The target is a bacterial phosphotyrosine protein phosphatase I domain-containing protein.

Target sequence: MNINFKKKKRILILCTGNSCRSQMAEGFFKKYKKDWEIKSAGIYPVALNSLAVRVMAAKGIDISGQKSKSVKKFISQSFDYVITVCDNAKESCPLFPGKAEYIHWDIEDPALVEGGTEFKFEKFMEVRNDIEKNILNFLKGIKD

Starting nanobody, numbered sequentially like the target rather than by an antibody scheme: EVQLVESGGGLVQAGGSLRLSCVASGITSDSLMMAWYRQPPGNERDWVATIMFSYTDYADSVKGRFTVSRDNAKNTLYLQMNSLEPEDTATYYCWDFDNLIWGQGTLVTVSS

All structures and binding effects here are model predictions, and none has been measured.

## Mutant 1

Q: The nanobody gets glutamate in place of Asp57, a CDR2 residue that forms a salt bridge with target Lys59. Is this mutant predicted to bind worse than the parent, the best design so far?

A: No, it is predicted to bind far better and becomes the parent. Glu57 lies against target Ala58 and Lys59 and pairs with target Arg128, while binder Phe53 gains contact with target Phe121. The extra methylene probably lets the same negative charge reach a better partner.

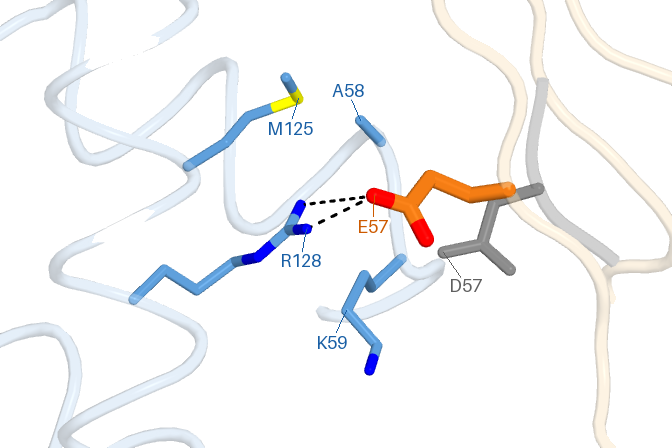
Glutamate in place of Asp57 near target Lys59 and Arg128, with the old side chain gray, the new one orange and target residues blue. Here and below, any dashes link polar atoms that lie close in one sampled model; the discussion ignores those that don't recur across predictions.

## Mutant 2

Q: This mutant has leucine in place of Met33 (CDR1), valine in place of Met52 (CDR2) and tyrosine in place of Phe97 (CDR3). On the target, Met33 touches Arg54 and Ala58, Met52 touches Phe121, and Phe97 touches Ala57. In what direction, if any, would predicted binding move?

A: Upward, and all three mutations carry forward. Leu33 keeps only target Ala58, Val52 keeps Phe121, and Tyr97 adds Arg54. Binder Ser54 gains a hydrogen bond to target Glu118, though binder Trp47 and Glu57 lose some packing. Tyrosine's longer reach may help, but the credit cannot be divided.

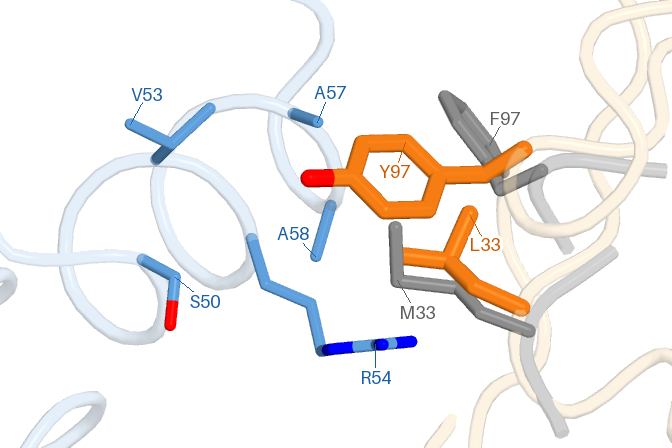
Leucine in place of Met33 and tyrosine in place of Phe97, near target Arg54, Ala57 and Ala58.

## Mutant 3

Q: The binder takes glutamate in place of Tyr97, whose ring rests on target Arg54 and Ala57. True or false: the mutant is expected to outperform the parent in binding.

A: False, it is expected to underperform, so Tyr97 stays. Glu97 only grazes target Ala57 and forms no salt bridge with the nearby arginine. This spot seems to value a broad ring over a complementary charge.

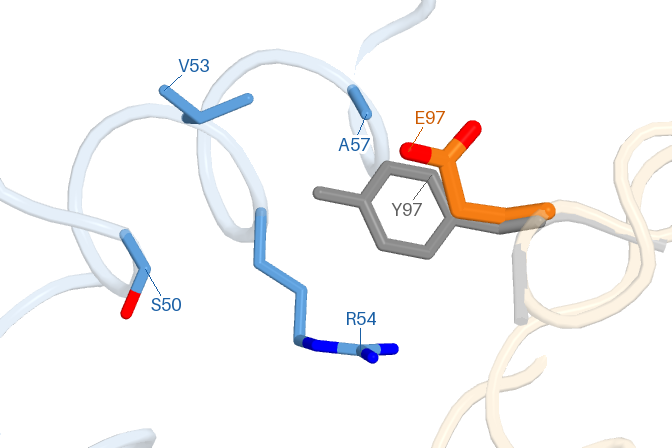
Glutamate in place of Tyr97, near target Arg54 and Ala57.

## Mutant 4

Q: The mutations are phenylalanine in place of Leu33, tryptophan in place of Tyr97 and leucine in place of Asp98. On the target, Leu33 touches Ala58, Tyr97 touches Arg54 and Ala57, and Asp98 pairs with Arg54. Do they favor or disfavor predicted binding?

A: They strongly disfavor predicted binding and are dropped. Phe33 adds target Arg54, Trp97 keeps only Ala57, and Leu98 makes no lasting contact. Binder Tyr55 also loses target Phe121. The missing salt bridge is a plausible cause, though the bulkier rings may contribute.

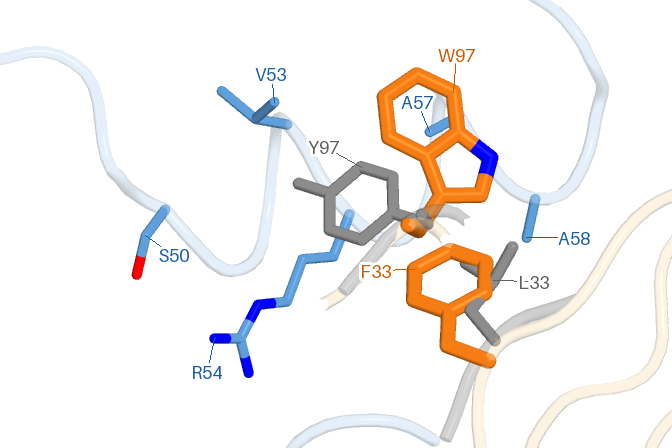
Phenylalanine in place of Leu33 and tryptophan in place of Tyr97, near target Arg54, Ala57 and Ala58.

## Mutant 5

Q: This mutant carries isoleucine in place of Leu32, phenylalanine in place of Tyr55 and phenylalanine in place of Glu57. Leu32 brushes target Arg54, Tyr55 covers target Glu118, Phe121, Glu122 and Met125, and Glu57 pairs with target Arg128. Is predicted binding worse than the parent's?

A: Yes, it is predicted to be far worse, and the parent stands. Ile32 still brushes target Arg54, Phe55 loses Glu118, and Phe57 trades the salt bridge for contact with Ala58 and Met125. Nonpolar packing apparently cannot make up for the lost charge and hydroxyl together.

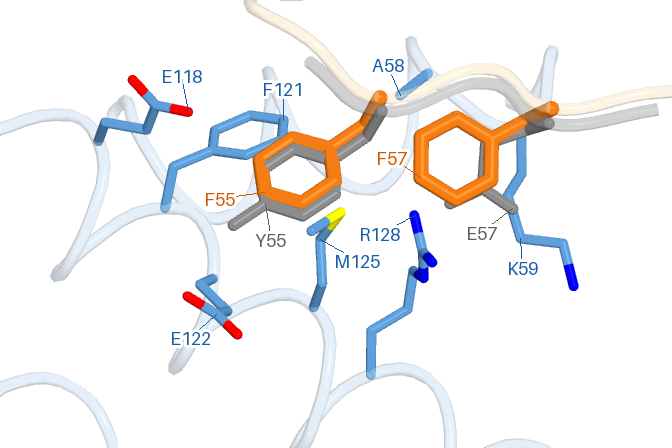
Phenylalanine in place of both Tyr55 and Glu57, near target Phe121, Glu122, Met125 and Arg128.

## Mutant 6

Q: CDR2 receives proline in place of Phe53, which lies against target Glu118 and Phe121. Which way, if at all, would predicted binding move?

A: Sharply downward, so Phe53 is kept. The model finds no reliable way to dock this mutant. Proline removes the aromatic surface and constrains the backbone, and either change could unsettle the loop.

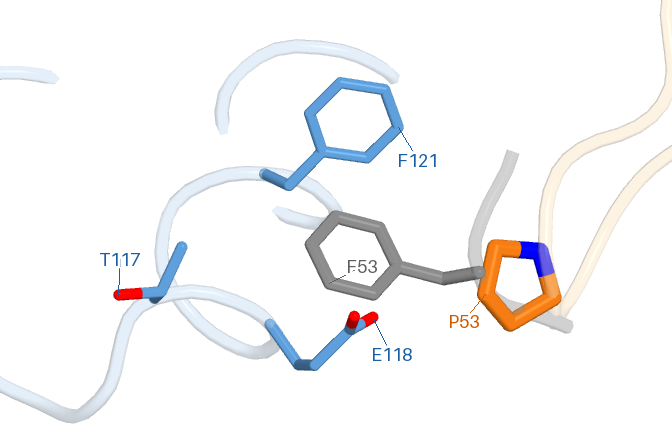
Proline in place of Phe53, near target Thr117, Glu118 and Phe121.

## Mutant 7

Q: The only mutation is isoleucine in place of Leu32, a CDR1 residue in slight contact with target Arg54. True or false: the mutant is expected to bind better than the parent.

A: False, the two are expected to roughly tie, and Leu32 stays. Ile32 is just as peripheral. This suggests that the loss in mutant 5 comes from binder positions 55 and 57, singly or together.

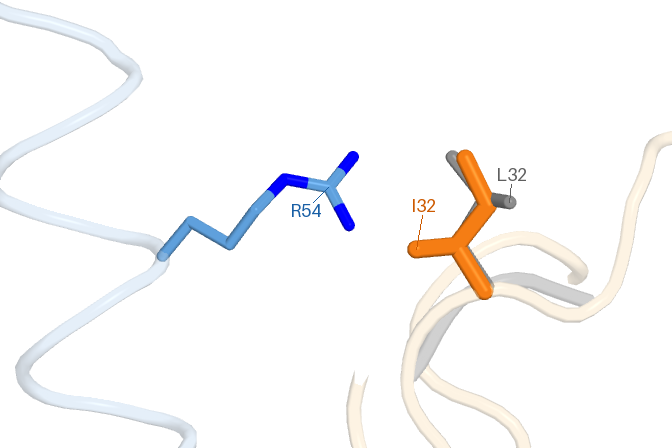
Isoleucine in place of Leu32, near target Arg54.

## Mutant 8

Q: The binder has arginine in place of Ser54, which hydrogen-bonds to target Glu118. Does this favor or disfavor predicted binding?

A: It does neither appreciably, so the parent is unchanged. The arginine forms salt bridges with target Glu118 and Glu122, yet the contacts overstate the predicted effect. The cost of desolvating and ordering a long, charged side chain may cancel the gain.

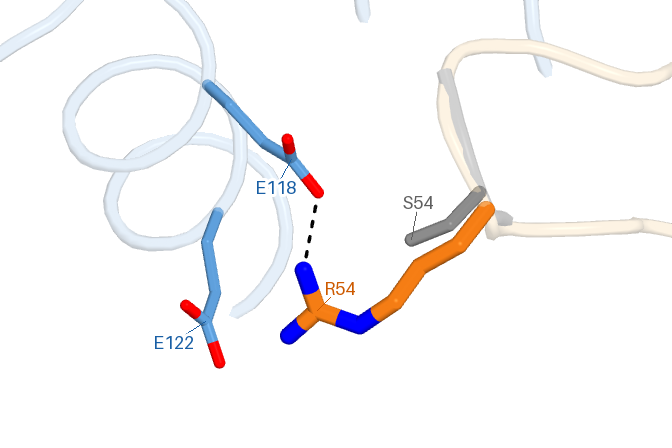
Arginine in place of Ser54, near target Glu118 and Glu122.

## Mutant 9

Q: This mutant has isoleucine in place of Thr50, glutamine in place of Glu57 and glutamate in place of Tyr97. Thr50 touches target Ala58 and hydrogen-bonds to its backbone, Glu57 pairs with target Arg128, and Tyr97 rests on target Arg54 and Ala57. Is it predicted to bind worse than the parent?

A: Yes, far worse by prediction, and it is discarded. No trustworthy complex emerges. Glu97 is already unfavorable alone, and removing the hydroxyl at 50 and the charge at 57 probably compounds the loss.

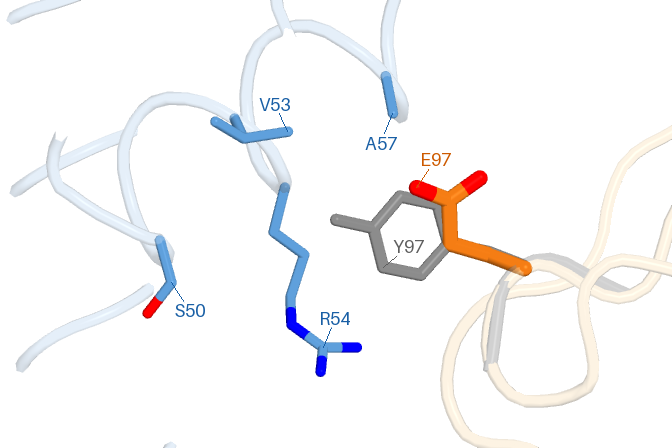
Glutamate in place of Tyr97, overlaid on the parent's pose near target Arg54 and Ala57.

## Mutant 10

Q: The mutations are isoleucine in place of Leu33, phenylalanine in place of Tyr97 and arginine in place of Asp98. The old residues meet target Ala58, Arg54 with Ala57, and Arg54 through a salt bridge, respectively. In what direction, if any, would predicted binding shift?

A: Far downward, so none is kept. The binding pose becomes uncertain. Since earlier designs dock with Phe97, the likeliest culprit is Arg98, which would set a positive charge against target Arg54, but it is not tested alone.

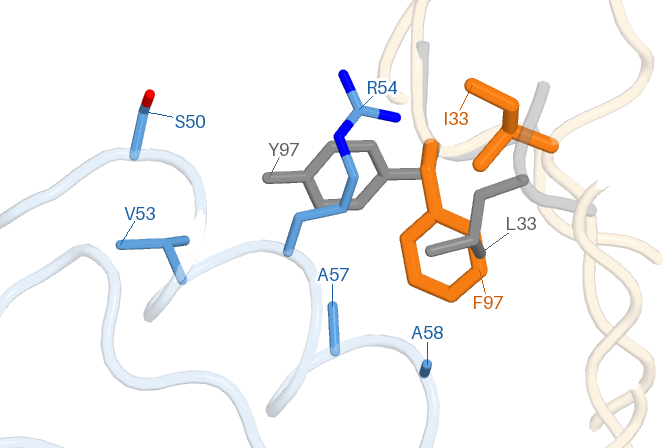
Phenylalanine in place of Tyr97 and isoleucine in place of Leu33, overlaid on the parent's pose near target Arg54, Ala57 and Ala58.

## Mutant 11

Q: Here the binder has valine in place of Leu33, aspartate in place of Ser54 and asparagine in place of Tyr55. Leu33 touches target Ala58, Ser54 hydrogen-bonds to target Glu118, and Tyr55 spans target Glu118, Phe121, Glu122 and Met125. True or false: it is expected to outbind the parent.

A: False, it is expected to fall far short and is set aside. The model cannot place it with confidence. Asp54 may repel the target's glutamates, while the smaller Asn55 and Val33 offer less packing surface.

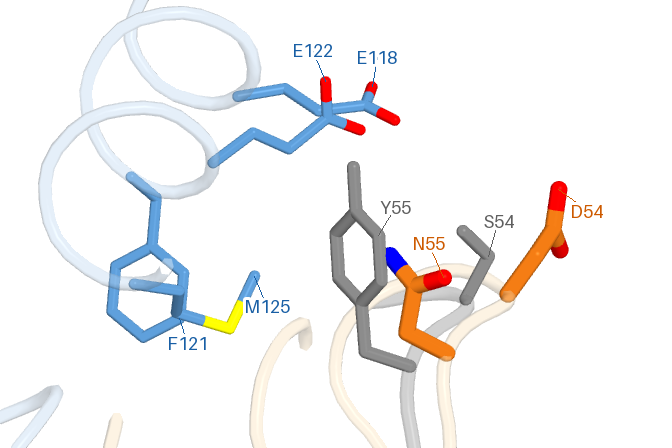
Asparagine in place of Tyr55 and aspartate in place of Ser54, near target Glu118, Phe121, Glu122 and Met125.

## Mutant 12

Q: This mutant restores methionine in place of Leu33, which touches target Ala58. Does that favor or disfavor predicted binding?

A: Neither, as predicted binding stays about level, and Leu33 remains. Met33 adds target Arg54, and binder Glu57 regains target Ala58 and Lys59. However, binder Ser54 loses its hydrogen bond and Tyr55 loses target Phe121. These shifts seem to cancel, suggesting that mutant 2 owes its gain mainly to position 52, position 97 or both.

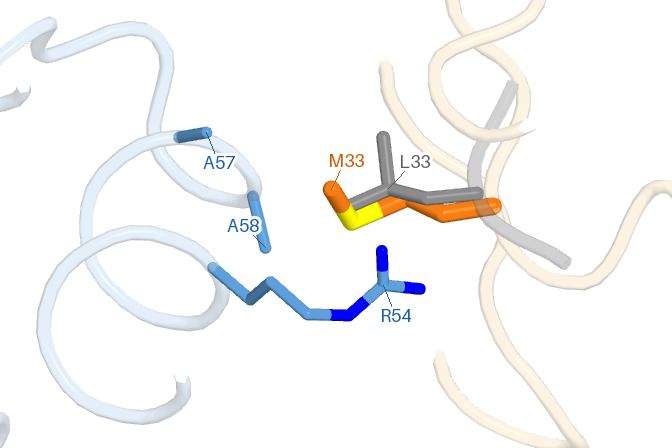
Methionine in place of Leu33, near target Arg54, Ala57 and Ala58.

## Mutant 13

Q: The binder takes leucine in place of Phe53, proline in place of Tyr55 and asparagine in place of Tyr97. Both Phe53 and Tyr55 touch target Glu118 and Phe121, Tyr55 extends to Glu122 and Met125, and Tyr97 meets target Arg54 and Ala57. Is predicted binding worse than the parent's?

A: Yes, the prediction is far worse, and the parent holds. No dependable pose is found. Stripping rings from both CDR2 and CDR3 probably removes too much packing, and proline may also distort CDR2.

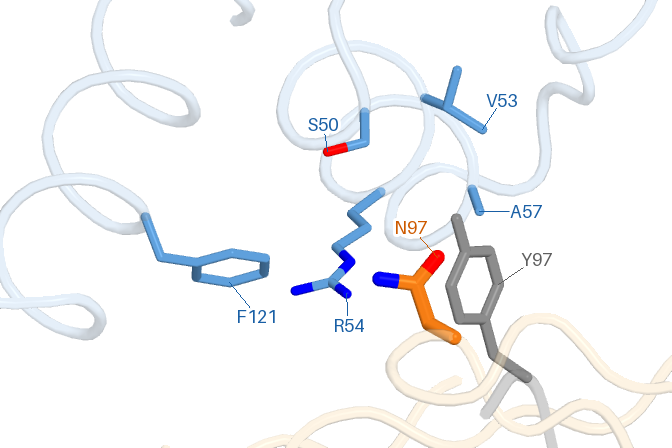
Asparagine in place of Tyr97, near target Val53, Arg54 and Ala57.

## Mutant 14

Q: CDR2 gets leucine in place of Thr50, lysine in place of Phe53 and leucine in place of Tyr55. Thr50 hydrogen-bonds to the backbone of target Ala58, and the two rings lie on the target helix around Glu118 and Phe121. Which way, if any, would predicted binding go?

A: Steeply downward, and the mutations are dropped. The model settles on no convincing complex. Leu50 cannot make a side-chain hydrogen bond, and any attraction between Lys53 and target Glu118 apparently fails to offset the combined losses.

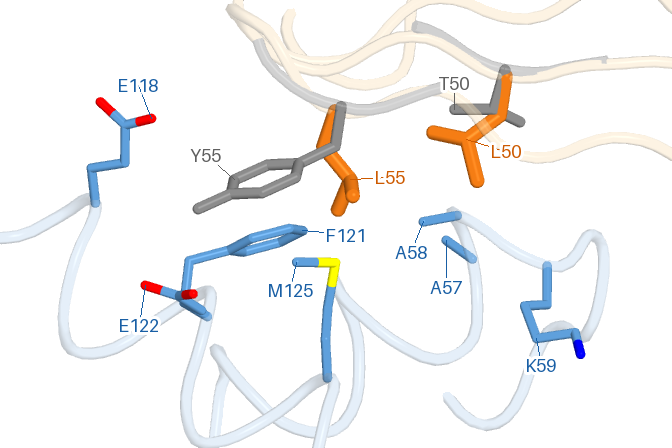
Leucine in place of both Tyr55 and Thr50, overlaid on the parent's pose near target Ala58, Phe121 and Met125.

## Mutant 15

Q: This mutant has arginine in place of Ser54, glutamate in place of Asp98 and aspartate in place of Leu100. Ser54 hydrogen-bonds to target Glu118, Asp98 pairs with target Arg54, and Leu100, in CDR3, has no stable target contact. True or false: it is expected to outperform the parent in binding.

A: True, it is expected to bind better and becomes the parent. Binder Arg54 pairs with target Glu118 and Glu122, Glu98 keeps the salt bridge, and Asp100 stays clear of the interface. Target Arg54 also gains a backbone hydrogen bond from binder Ser31 and contact with Leu33. Because the new arginine is neutral in effect alone, the gain probably needs at least one CDR3 mutation. Glu98 may hold its partner in a better position.

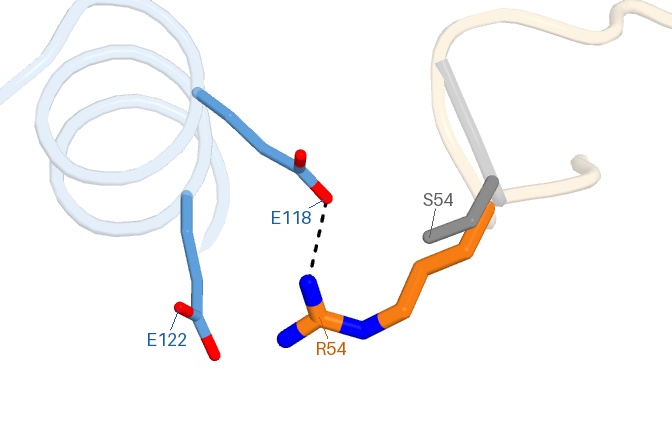
Arginine in place of Ser54, near target Glu118 and Glu122.

## Mutant 16

Q: The mutations are arginine in place of Leu32, tyrosine in place of Leu33 and isoleucine in place of Phe53. On the target, Leu32 grazes Arg54, Leu33 touches Arg54 and Ala58, and Phe53 touches Glu118 and Phe121. Do they favor or disfavor predicted binding?

A: They heavily disfavor predicted binding and are not kept. With no credible pose, the causes are guesses: Arg32 may repel target Arg54, Tyr33 may crowd the helix, and Ile53 lacks a ring to set against target Phe121.

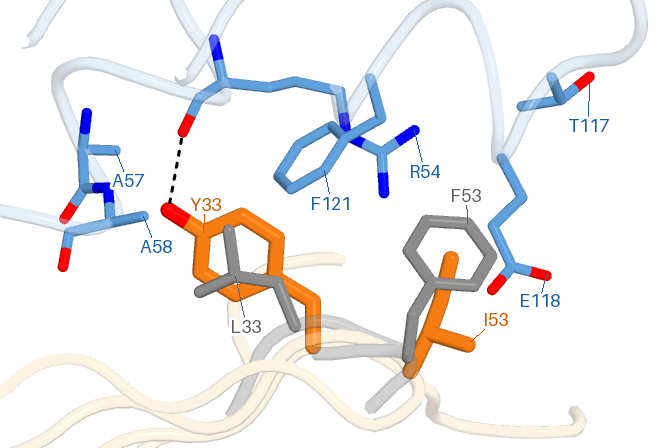
Tyrosine in place of Leu33 and isoleucine in place of Phe53, near target Arg54, Ala58, Glu118 and Phe121.

## Mutant 17

Q: The binder has serine in place of Thr50, which touches target Ala58 and hydrogen-bonds to its backbone. Is this mutant predicted to bind worse than the parent?

A: No, the two are predicted to be comparable, and Thr50 stays. Ser50 keeps the same interactions, and binder Leu33 adds target Ala57. The hydroxyl appears to matter more than threonine's methyl group.

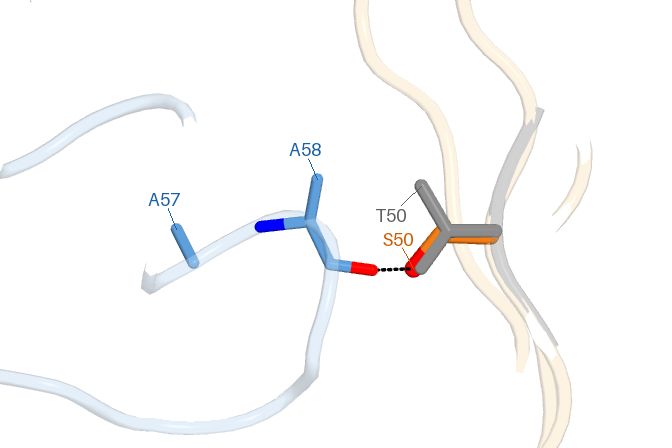
Serine in place of Thr50, near target Ala57 and Ala58.

## Mutant 18

Q: This mutant carries threonine in place of Tyr55, leucine in place of Tyr97 and threonine in place of Glu98. Tyr55 covers target Phe121, Glu122 and Met125 and hydrogen-bonds to Glu122, Tyr97 rests on target Arg54 and Ala57, and Glu98 pairs with target Arg54. In what direction, if any, would predicted binding move?

A: Far downward, so the parent is retained. The nanobody shifts position: Thr55 has no steady partner, Leu97 meets target Ala57 and Ala58, and Thr98 only skims target Arg54. Binder Phe53 loses target Phe121, and binder Arg54 loses target Glu118. New contacts from binder Leu33, Tyr37 and Val52 apparently cannot replace the missing rings and charge.

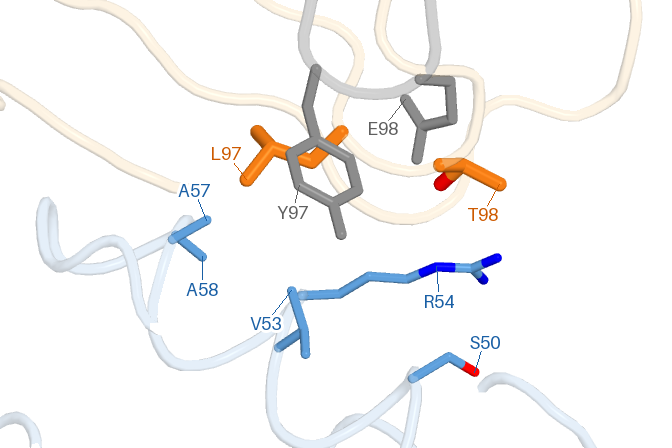
Leucine in place of Tyr97 and threonine in place of Glu98, near target Arg54, Ala57 and Ala58.

## What the predictions favor

The best design is mutant 15, which has a confidently modelled interface and is predicted to bind far better than the start. It differs by Leu33, Val52, Arg54, Glu57, Tyr97, Glu98 and Asp100.

Final sequence: EVQLVESGGGLVQAGGSLRLSCVASGITSDSLLMAWYRQPPGNERDWVATIVFRYTEYADSVKGRFTVSRDNAKNTLYLQMNSLEPEDTATYYCWDYENDIWGQGTLVTVSS

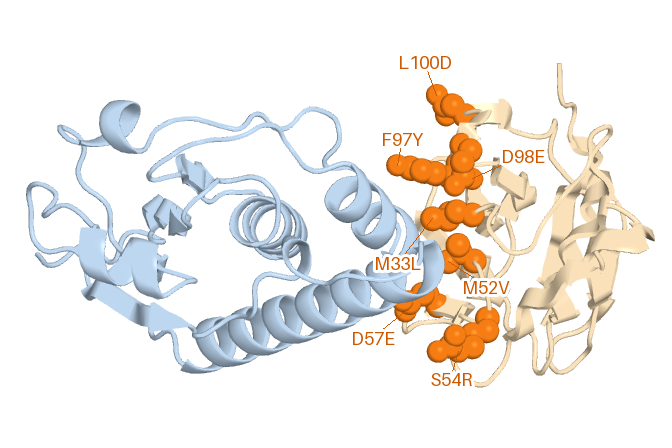
The final complex, with the target pale blue, the binder pale orange and side chains that differ from the start as orange spheres.

The predictions favor a binder that spans two target helices, with nonpolar packing flanked by complementary charges. On the helix running from target Glu118 to Arg128, they favor rings at binder positions 53 and 55, with Val52 beside them against target Phe121. Glutamate at binder 57, reaching target Arg128, gives the clearest single gain. Binder 54 can be serine or arginine opposite the target's glutamates.

On the helix bearing target Arg54, Ala57 and Ala58, they favor tyrosine at binder 97, an acid at 98, leucine or methionine at 33, and a small hydroxyl-bearing residue at 50. Binder Trp47 and Trp95 add packing but are never varied.

The predictions argue against proline at binder 53 and glutamate at 97. Judging only from combined mutations, they also disfavor removing the ring at 55, the acids at 57 and 98 or the hydroxyl at 50, and placing like charges opposite target Arg54 or Glu118.